Changing a nanobody against a RelE/ParE family toxin

The target is a type II toxin-antitoxin system RelE/ParE family toxin from Trichonephila.

Target sequence: MNQERLFYRVTQEKSVVKSLKKVPKMYSPAIQELMCHLEVDPLNASQKSLSGVHNGYIKRIGDWRIIYIVDPKNRTVNLVKMEQRKNVYK

Starting nanobody, numbered sequentially along the chain: QVQLVESGGGLVQAGGSLRLSCVVSGSIPSNYITGWYRQAPGKQRELVAAINSGGGTKYVDSVKGRFTISKDNAKKTVYLQMNSLKPEDTADYFCNLTGQGRTYRDVWGQGTQVTVSS

In silico complex, binder last:
């Protein structure tokens, strides 16, 4: 019990699970690194806060944005949305 | 105040092994995480492995099965045993100590270079 109290439990909304299957293989290492970092120190895993959401954060990986919410009291992180930015090459 | 000093880096051939050490001095908080991070030229610093005050560990997938983080509480030292080294492991390796919560500031060492030749 005490050995694990500093690490966070990371959960994923259903839409995030589905989106992760669509992400190009080239981003898999960066995504795995983020997941590990969220377990270790989620409040410092991203420099960008989600506007208007307490303990909400945005992490960009390539064309993808991952939105997650940190609960320090319960030591959980929930990945609530993962979206690809619209194609901007026009 | 806490200070971290890394050592053990160097040049090694692919397939070889190195053991990095991070000696922690000063006042250590009761609940903390020590991590190893690495930064290759032109890349962002990335987490490699972490160990919490209770001995629990986490690893990124690229090093699982090859690297082992451990600690010796009597010596206030955290180790990273790196086996089966690959050229892509070449980087500057940093240890970090952080407490729980946002009020505790991260402490970083100065780094130790690991170069893996093919």
């Amino acid at each position: 019990m005490n050995q694990e109290r500093l690490f966070y439990r990371v959960t994923q909304e259903k839409s995030v699970v589905k989106s992760l299957k669509k992400v190009p293989k080239m981003y898999s290492p960066a995504i795995q690194e983020l997941m590990c970092h969220l377990e270790v120190d989620p409040l410092n895993a991203s420099q960008k806060s989600l506007s208007g959401v307490h303990n909400g954060y945005i992490k960009r990986i390539g064309d993808w944005r991952i939105i997650y919410i940190v609960d320090p009291k319960n030591r959980t992180v929930n990945l609530v949305k993962m979206e690809q930015r619209k194609n901007v090459y026009k | 105040q806490v200070q971290l000093v890394e050592s053990g880096g160097g040049l090694v051939q692919a397939g070889g092994s190195l053991r990095l050490s991070c000696v922690v001095s000063g006042s250590i908080p009761s609940n903390y995480i020590t991590g190893w991070y690495r930064q290759a030229p032109g890349k962002q610093r990335e987490l490699v492995a972490a160990i919490n005050s209770g001995g629990g560990t986490k690893y990124v997938d690229s090093v699982k099965g090859r690297f082992t983080i451990s600690k010796d509480n009597a010596k206030k030292t955290v180790y990273l045993q790196m086996n089966s080294l690959k050229p892509e492991d070449t980087a500057d390796y940093f240890c970090n100590l952080t407490g729980q919560g946002r009020t505790y500031r991260d402490v970083w060492g100065q780094g130790t270079q690991v170069t893996v030749s093919s």

All structures and shifts in binding here are computed predictions, unconfirmed by measurement.

Trial 1. Are N52F and D106Y bad news for the nanobody's binding?

Result: Yes, predicted binding worsens, and the starting design remains the current lead. Beforehand, N52 in CDR2 rests against target F7, while D106 in CDR3 sits near the similarly negative target D41. The variant cannot be placed reliably, so neither change can be singled out.

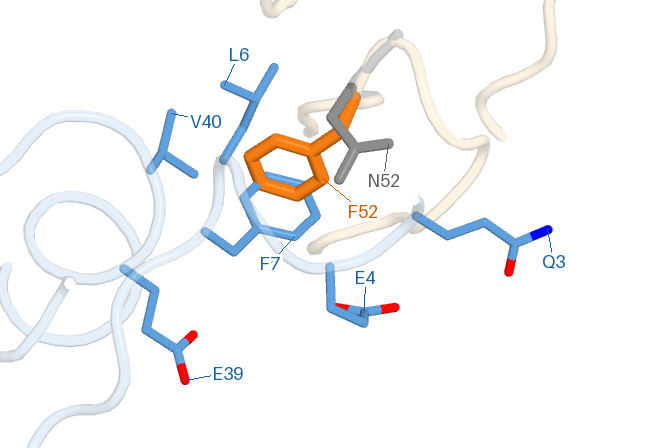
N52F overlaid on the earlier pose near target F7 and V40, with the old side chain gray, the new one orange and target residues blue. These views use one predicted model apiece and draw its polar contacts as dashes; the description keeps to bonds found in a majority of the models.

Trial 2. Does R102V improve or worsen binding?

Result: Neither; the prediction is neutral, and the change is dropped. The binder shifts, but neither arginine nor valine at this CDR3 position keeps hold of the target.

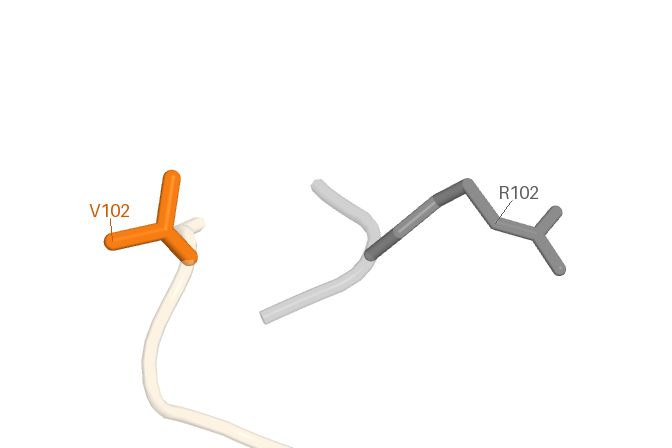
R102V in the new pose, with no target residue close enough to draw.

Trial 3. Would N31V compromise the binder's hold?

Result: Unlikely; the predicted hold stays about the same. In CDR1, N31 grazes target R5 and L6. In a shifted pose, valine meets target M35 and binder I33 reaches target E39, without a net benefit. The current lead stands.

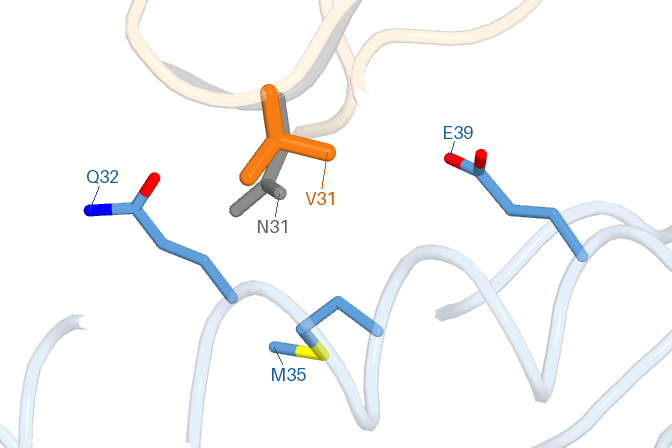
N31V in the new pose beside target Q32, M35 and E39.

Trial 4. Do S53L and R102E strengthen or weaken the complex?

Result: They are predicted to do neither, and both are dropped. The pose moves, and leucine in CDR2 brushes target Q32 and C36, where serine had no lasting contact. Position 102 stays unengaged despite its reversed charge.

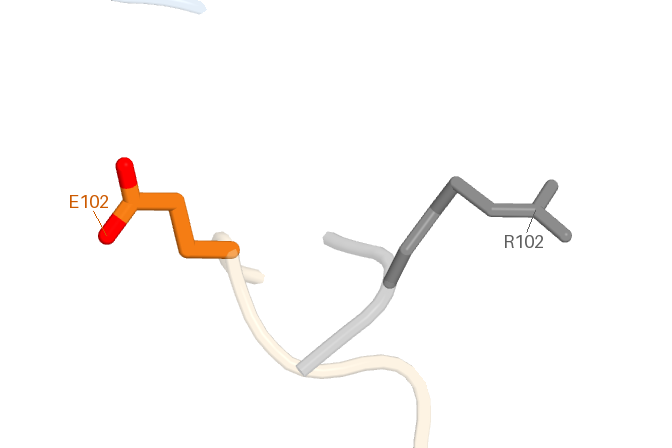
R102E in the new pose, with no target residue in range.

Trial 5. Are G56Y and R102S bad news for binding?

Result: No, neither good nor bad in the prediction. G56 in CDR2 skims target F7, whereas tyrosine, in an altered pose, hydrogen-bonds to target E33 and lies against C36 and V40. Binder N52 gains target C36, binder Q100 bonds to the backbone of target Y8, and position 102 remains free. New contacts need not mean a better design, and the current lead stays.

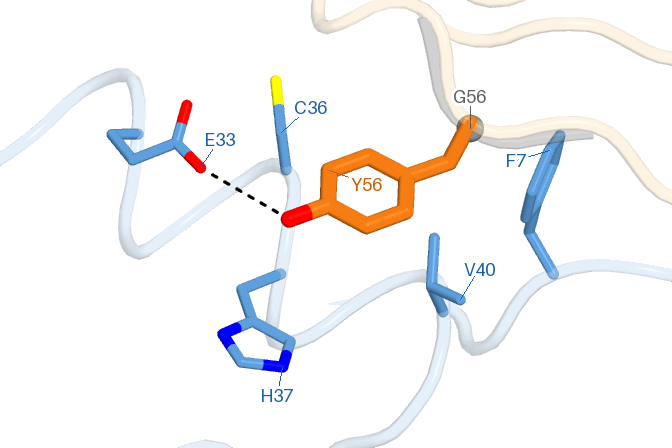
G56Y in the new pose with target E33, C36 and V40.

Trial 6. Do T103P and D106S improve or worsen binding?

Result: They greatly improve predicted binding, and both enter the current lead. Serine lightly touches target D41 and N44, while position 103 has no lasting contact before or after. The binder repositions, its framework Y37 hydrogen-bonding to target H37 and its T98 to target D41. Removing a negative charge beside D41 plausibly relieves repulsion, and proline may stiffen CDR3, but their contributions cannot be separated.

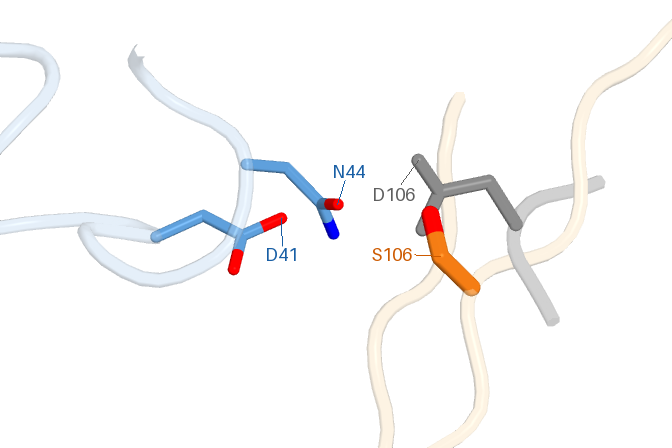
D106S beside target D41 and N44.

Trial 7. Would T57A and Y104F compromise the hold?

Result: Yes, the predicted hold is far weaker, so both are discarded. T57 in CDR2 only grazes target F7, but Y104 in CDR3 hydrogen-bonds to target D41 and N44 and leans on L43. Phenylalanine lacks tyrosine's hydroxyl, a possible cause, though the variant has no dependable pose to inspect.

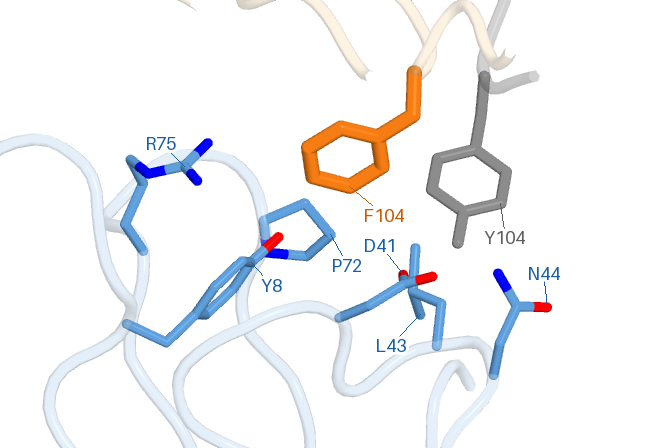
Y104F with target D41, L43 and N44.

Trial 8. Do N31V and N52V strengthen or weaken the complex?

Result: They sharply weaken the modelled complex and are dropped. In the current lead, N31 has no stable partner and N52 rests on target F7; the variant's placement is uncertain. N31V was neutral on the starting design, which casts suspicion on N52V without proving it responsible.

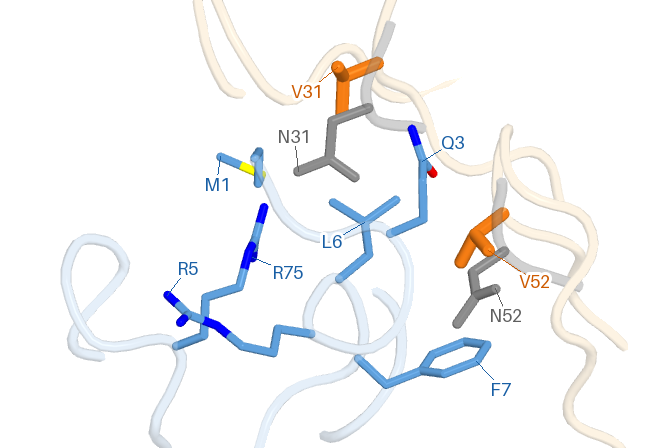
N52V and N31V with target R5, L6 and F7.

Trial 9. Are S53T and T57A bad news for binding?

Result: Yes, predicted binding falls, and the current lead stays. In CDR2, position 53 trades a faint touch on target M1 for one on L6, and position 57 trades target F7 for Q3. Such marginal contacts do not explain the loss.

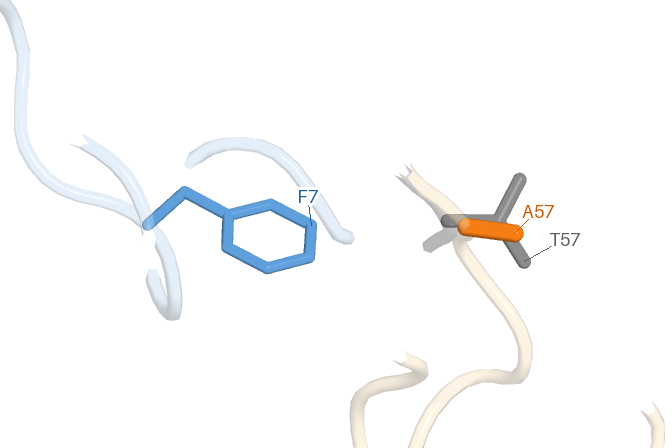
T57A near target F7.

Trial 10. Do I33M and A50I improve or worsen binding?

Result: They worsen predicted binding considerably, and neither is kept. I33 in CDR1 sits against target F7 and V40, and A50 in CDR2 also meets V40. Longer or bulkier side chains may crowd this hydrophobic patch, although no trustworthy pose emerges to show it.

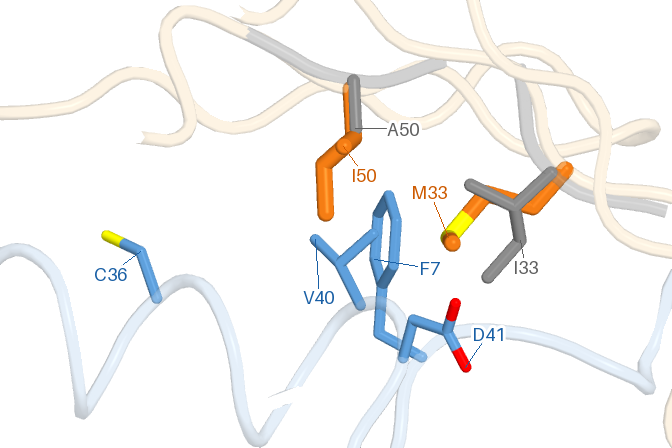
I33M and A50I overlaid on the earlier pose near target F7 and V40.

Trial 11. Would I33P compromise the hold?

Result: Yes, the predicted loss is large, and isoleucine stays. Proline gives up target F7 and V40 and merely skims R5. As the pose shifts, binder Y37, T98 and Q100 lose their hydrogen bonds to target H37, D41 and R75, respectively. Proline restricts the backbone and lacks an amide hydrogen, so it may distort this part of the binding face.

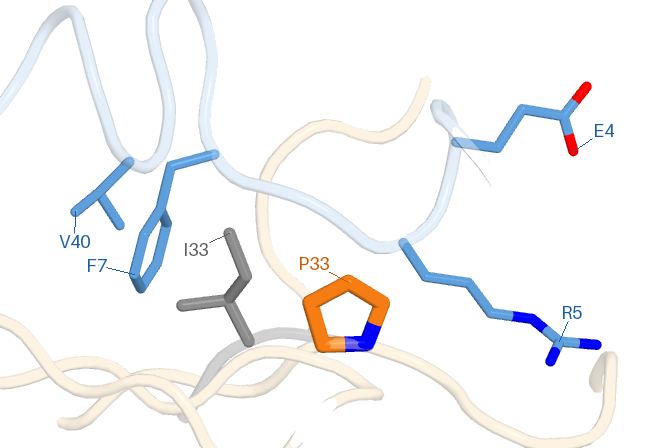
I33P with target R5, F7 and V40.

Trial 12. Does Y104W strengthen or weaken the complex?

Result: It greatly weakens the modelled complex and is discarded. Tryptophan lies against target Y8 and L43 but loses tyrosine's hydrogen bonds to target D41 and N44. Binder Y37 also loses its bond to target H37. A larger ring apparently cannot replace those polar contacts.

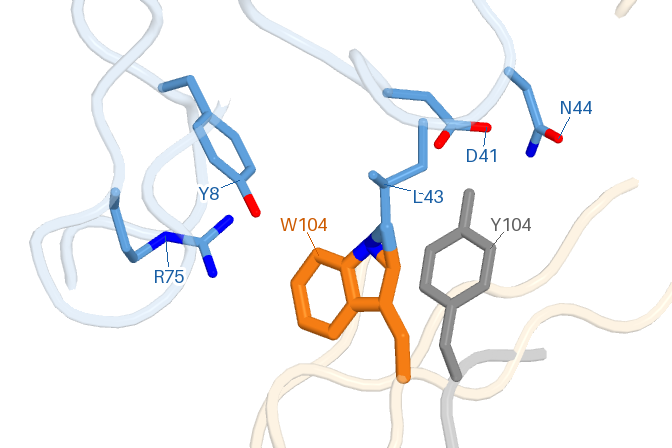
Y104W among target Y8, D41, L43 and N44.

Trial 13. Are Y59L and S106Y bad news for binding?

Result: No, predicted binding is about level, and the current lead stands. Position 59 in CDR2 keeps a faint touch on target C36 and loses one on Q32. Tyrosine at 106 settles against target N44, perhaps offsetting the lost bonds from binder Y37 and T98 to target H37 and D41.

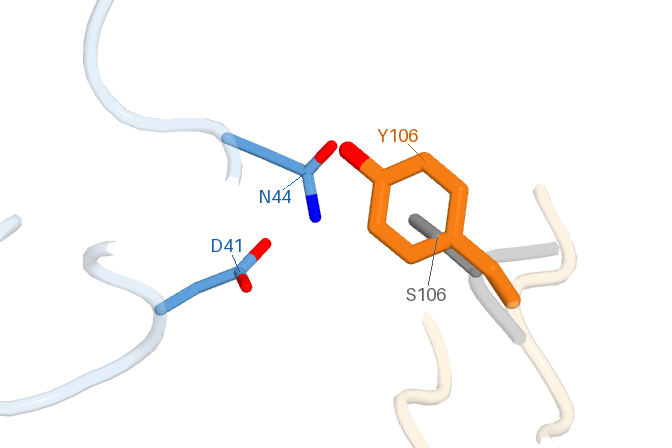
S106Y beside target D41 and N44.

Trial 14. Does Y104F alone improve or worsen binding?

Result: It worsens predicted binding, so tyrosine stays. Phenylalanine keeps none of the contacts with target D41, L43 and N44, although binder Q100 gains target L6. Since only the hydroxyl is removed, its hydrogen bonding probably holds the ring in place.

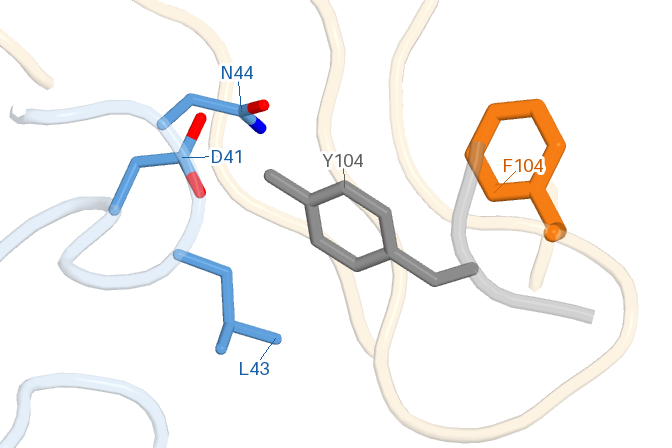
Y104F near target D41, L43 and N44.

Trial 15. Would S30N compromise the hold?

Result: Unlikely; the predicted hold is much the same. Neither residue at this CDR1 position engages the target steadily, though neighboring N31 now meets target L6. The change is not kept.

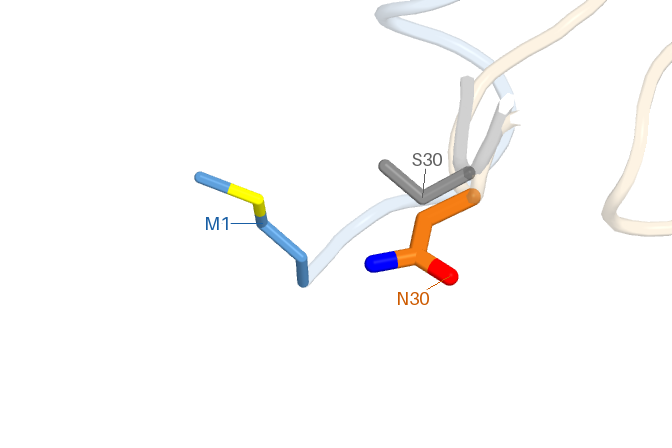
S30N near target M1.

Trial 16. Does T98S strengthen or weaken the complex?

Result: It strengthens the modelled complex and joins the current lead. Serine keeps the hydrogen bond to target D41 but gives up threonine's packing there. Binder Q100 switches its bond from target R75 to D41, and binder Y104 loses its bond to target N44. Shedding a methyl group may let CDR3 settle better around D41.

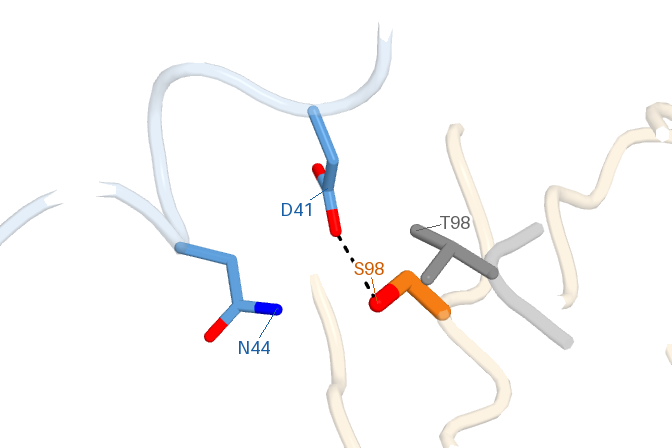
T98S with target D41 and N44.

Trial 17. Are G54P and Y104L bad news for binding?

Result: Yes, binding is predicted to suffer, and both are dropped. Proline in CDR2 reaches target L6, where glycine had no partner. Leucine, however, loses tyrosine's hold on target D41 and L43, and binder Q100 loses its bond to D41. This fits the other replacements of Y104, though G54P may contribute.

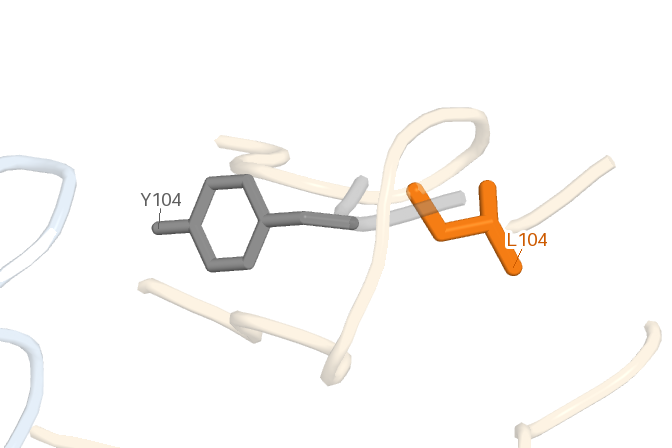
Y104L in the new pose, with no target residue near enough to show.

Trial 18. Do I33V and K58R improve or worsen binding?

Result: They improve predicted binding, and both enter the current lead. In CDR2, arginine keeps lysine's contacts with target F7 and V40 and its salt bridge to E39, and adds a bridge to target E4. Position 33 moves from target V40 to D41, and binder Q100 regains its bond to target R75. Arginine's broad charged group may suit the paired glutamates, but neither change is tested alone.

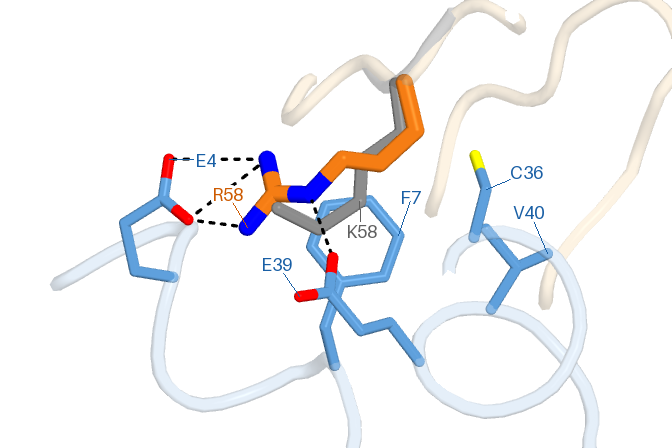
K58R with target E4, F7, E39 and V40.

The best design carries I33V, K58R, T98S, T103P and D106S. It is predicted to bind far better than the start, with a confidently modelled interface.

Final sequence: QVQLVESGGGLVQAGGSLRLSCVVSGSIPSNYVTGWYRQAPGKQRELVAAINSGGGTRYVDSVKGRFTISKDNAKKTVYLQMNSLKPEDTADYFCNLSGQGRPYRSVWGQGTQVTVSS

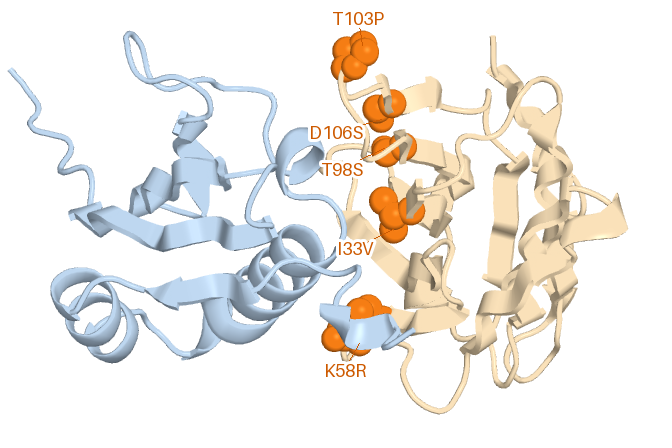
The final complex, with the target pale blue, the binder pale orange and side chains that differ from the start as orange spheres.

The predictions favor uncharged hydrogen-bond donors around target D41: serine at binder position 98, glutamine at 100 and especially tyrosine at 104, supported by the pairing of P103 and S106. Around target F7 and V40, they favor compact A50 and N52 on the binder, with V33 nearby and R58 bridging target E4 and E39. The unchanged framework carries the rest, with binder Y37, E46, L47, V60 and D61 laying polar and hydrophobic side chains along the target helix from Q32 to V40.

The predictions argue against proline at binder position 33 and against replacing Y104. More tentatively, because the evidence comes from paired changes, they discourage a negative charge at 106, extra bulk at 33 and 50, hydrophobic replacements at 52 and alanine at 57.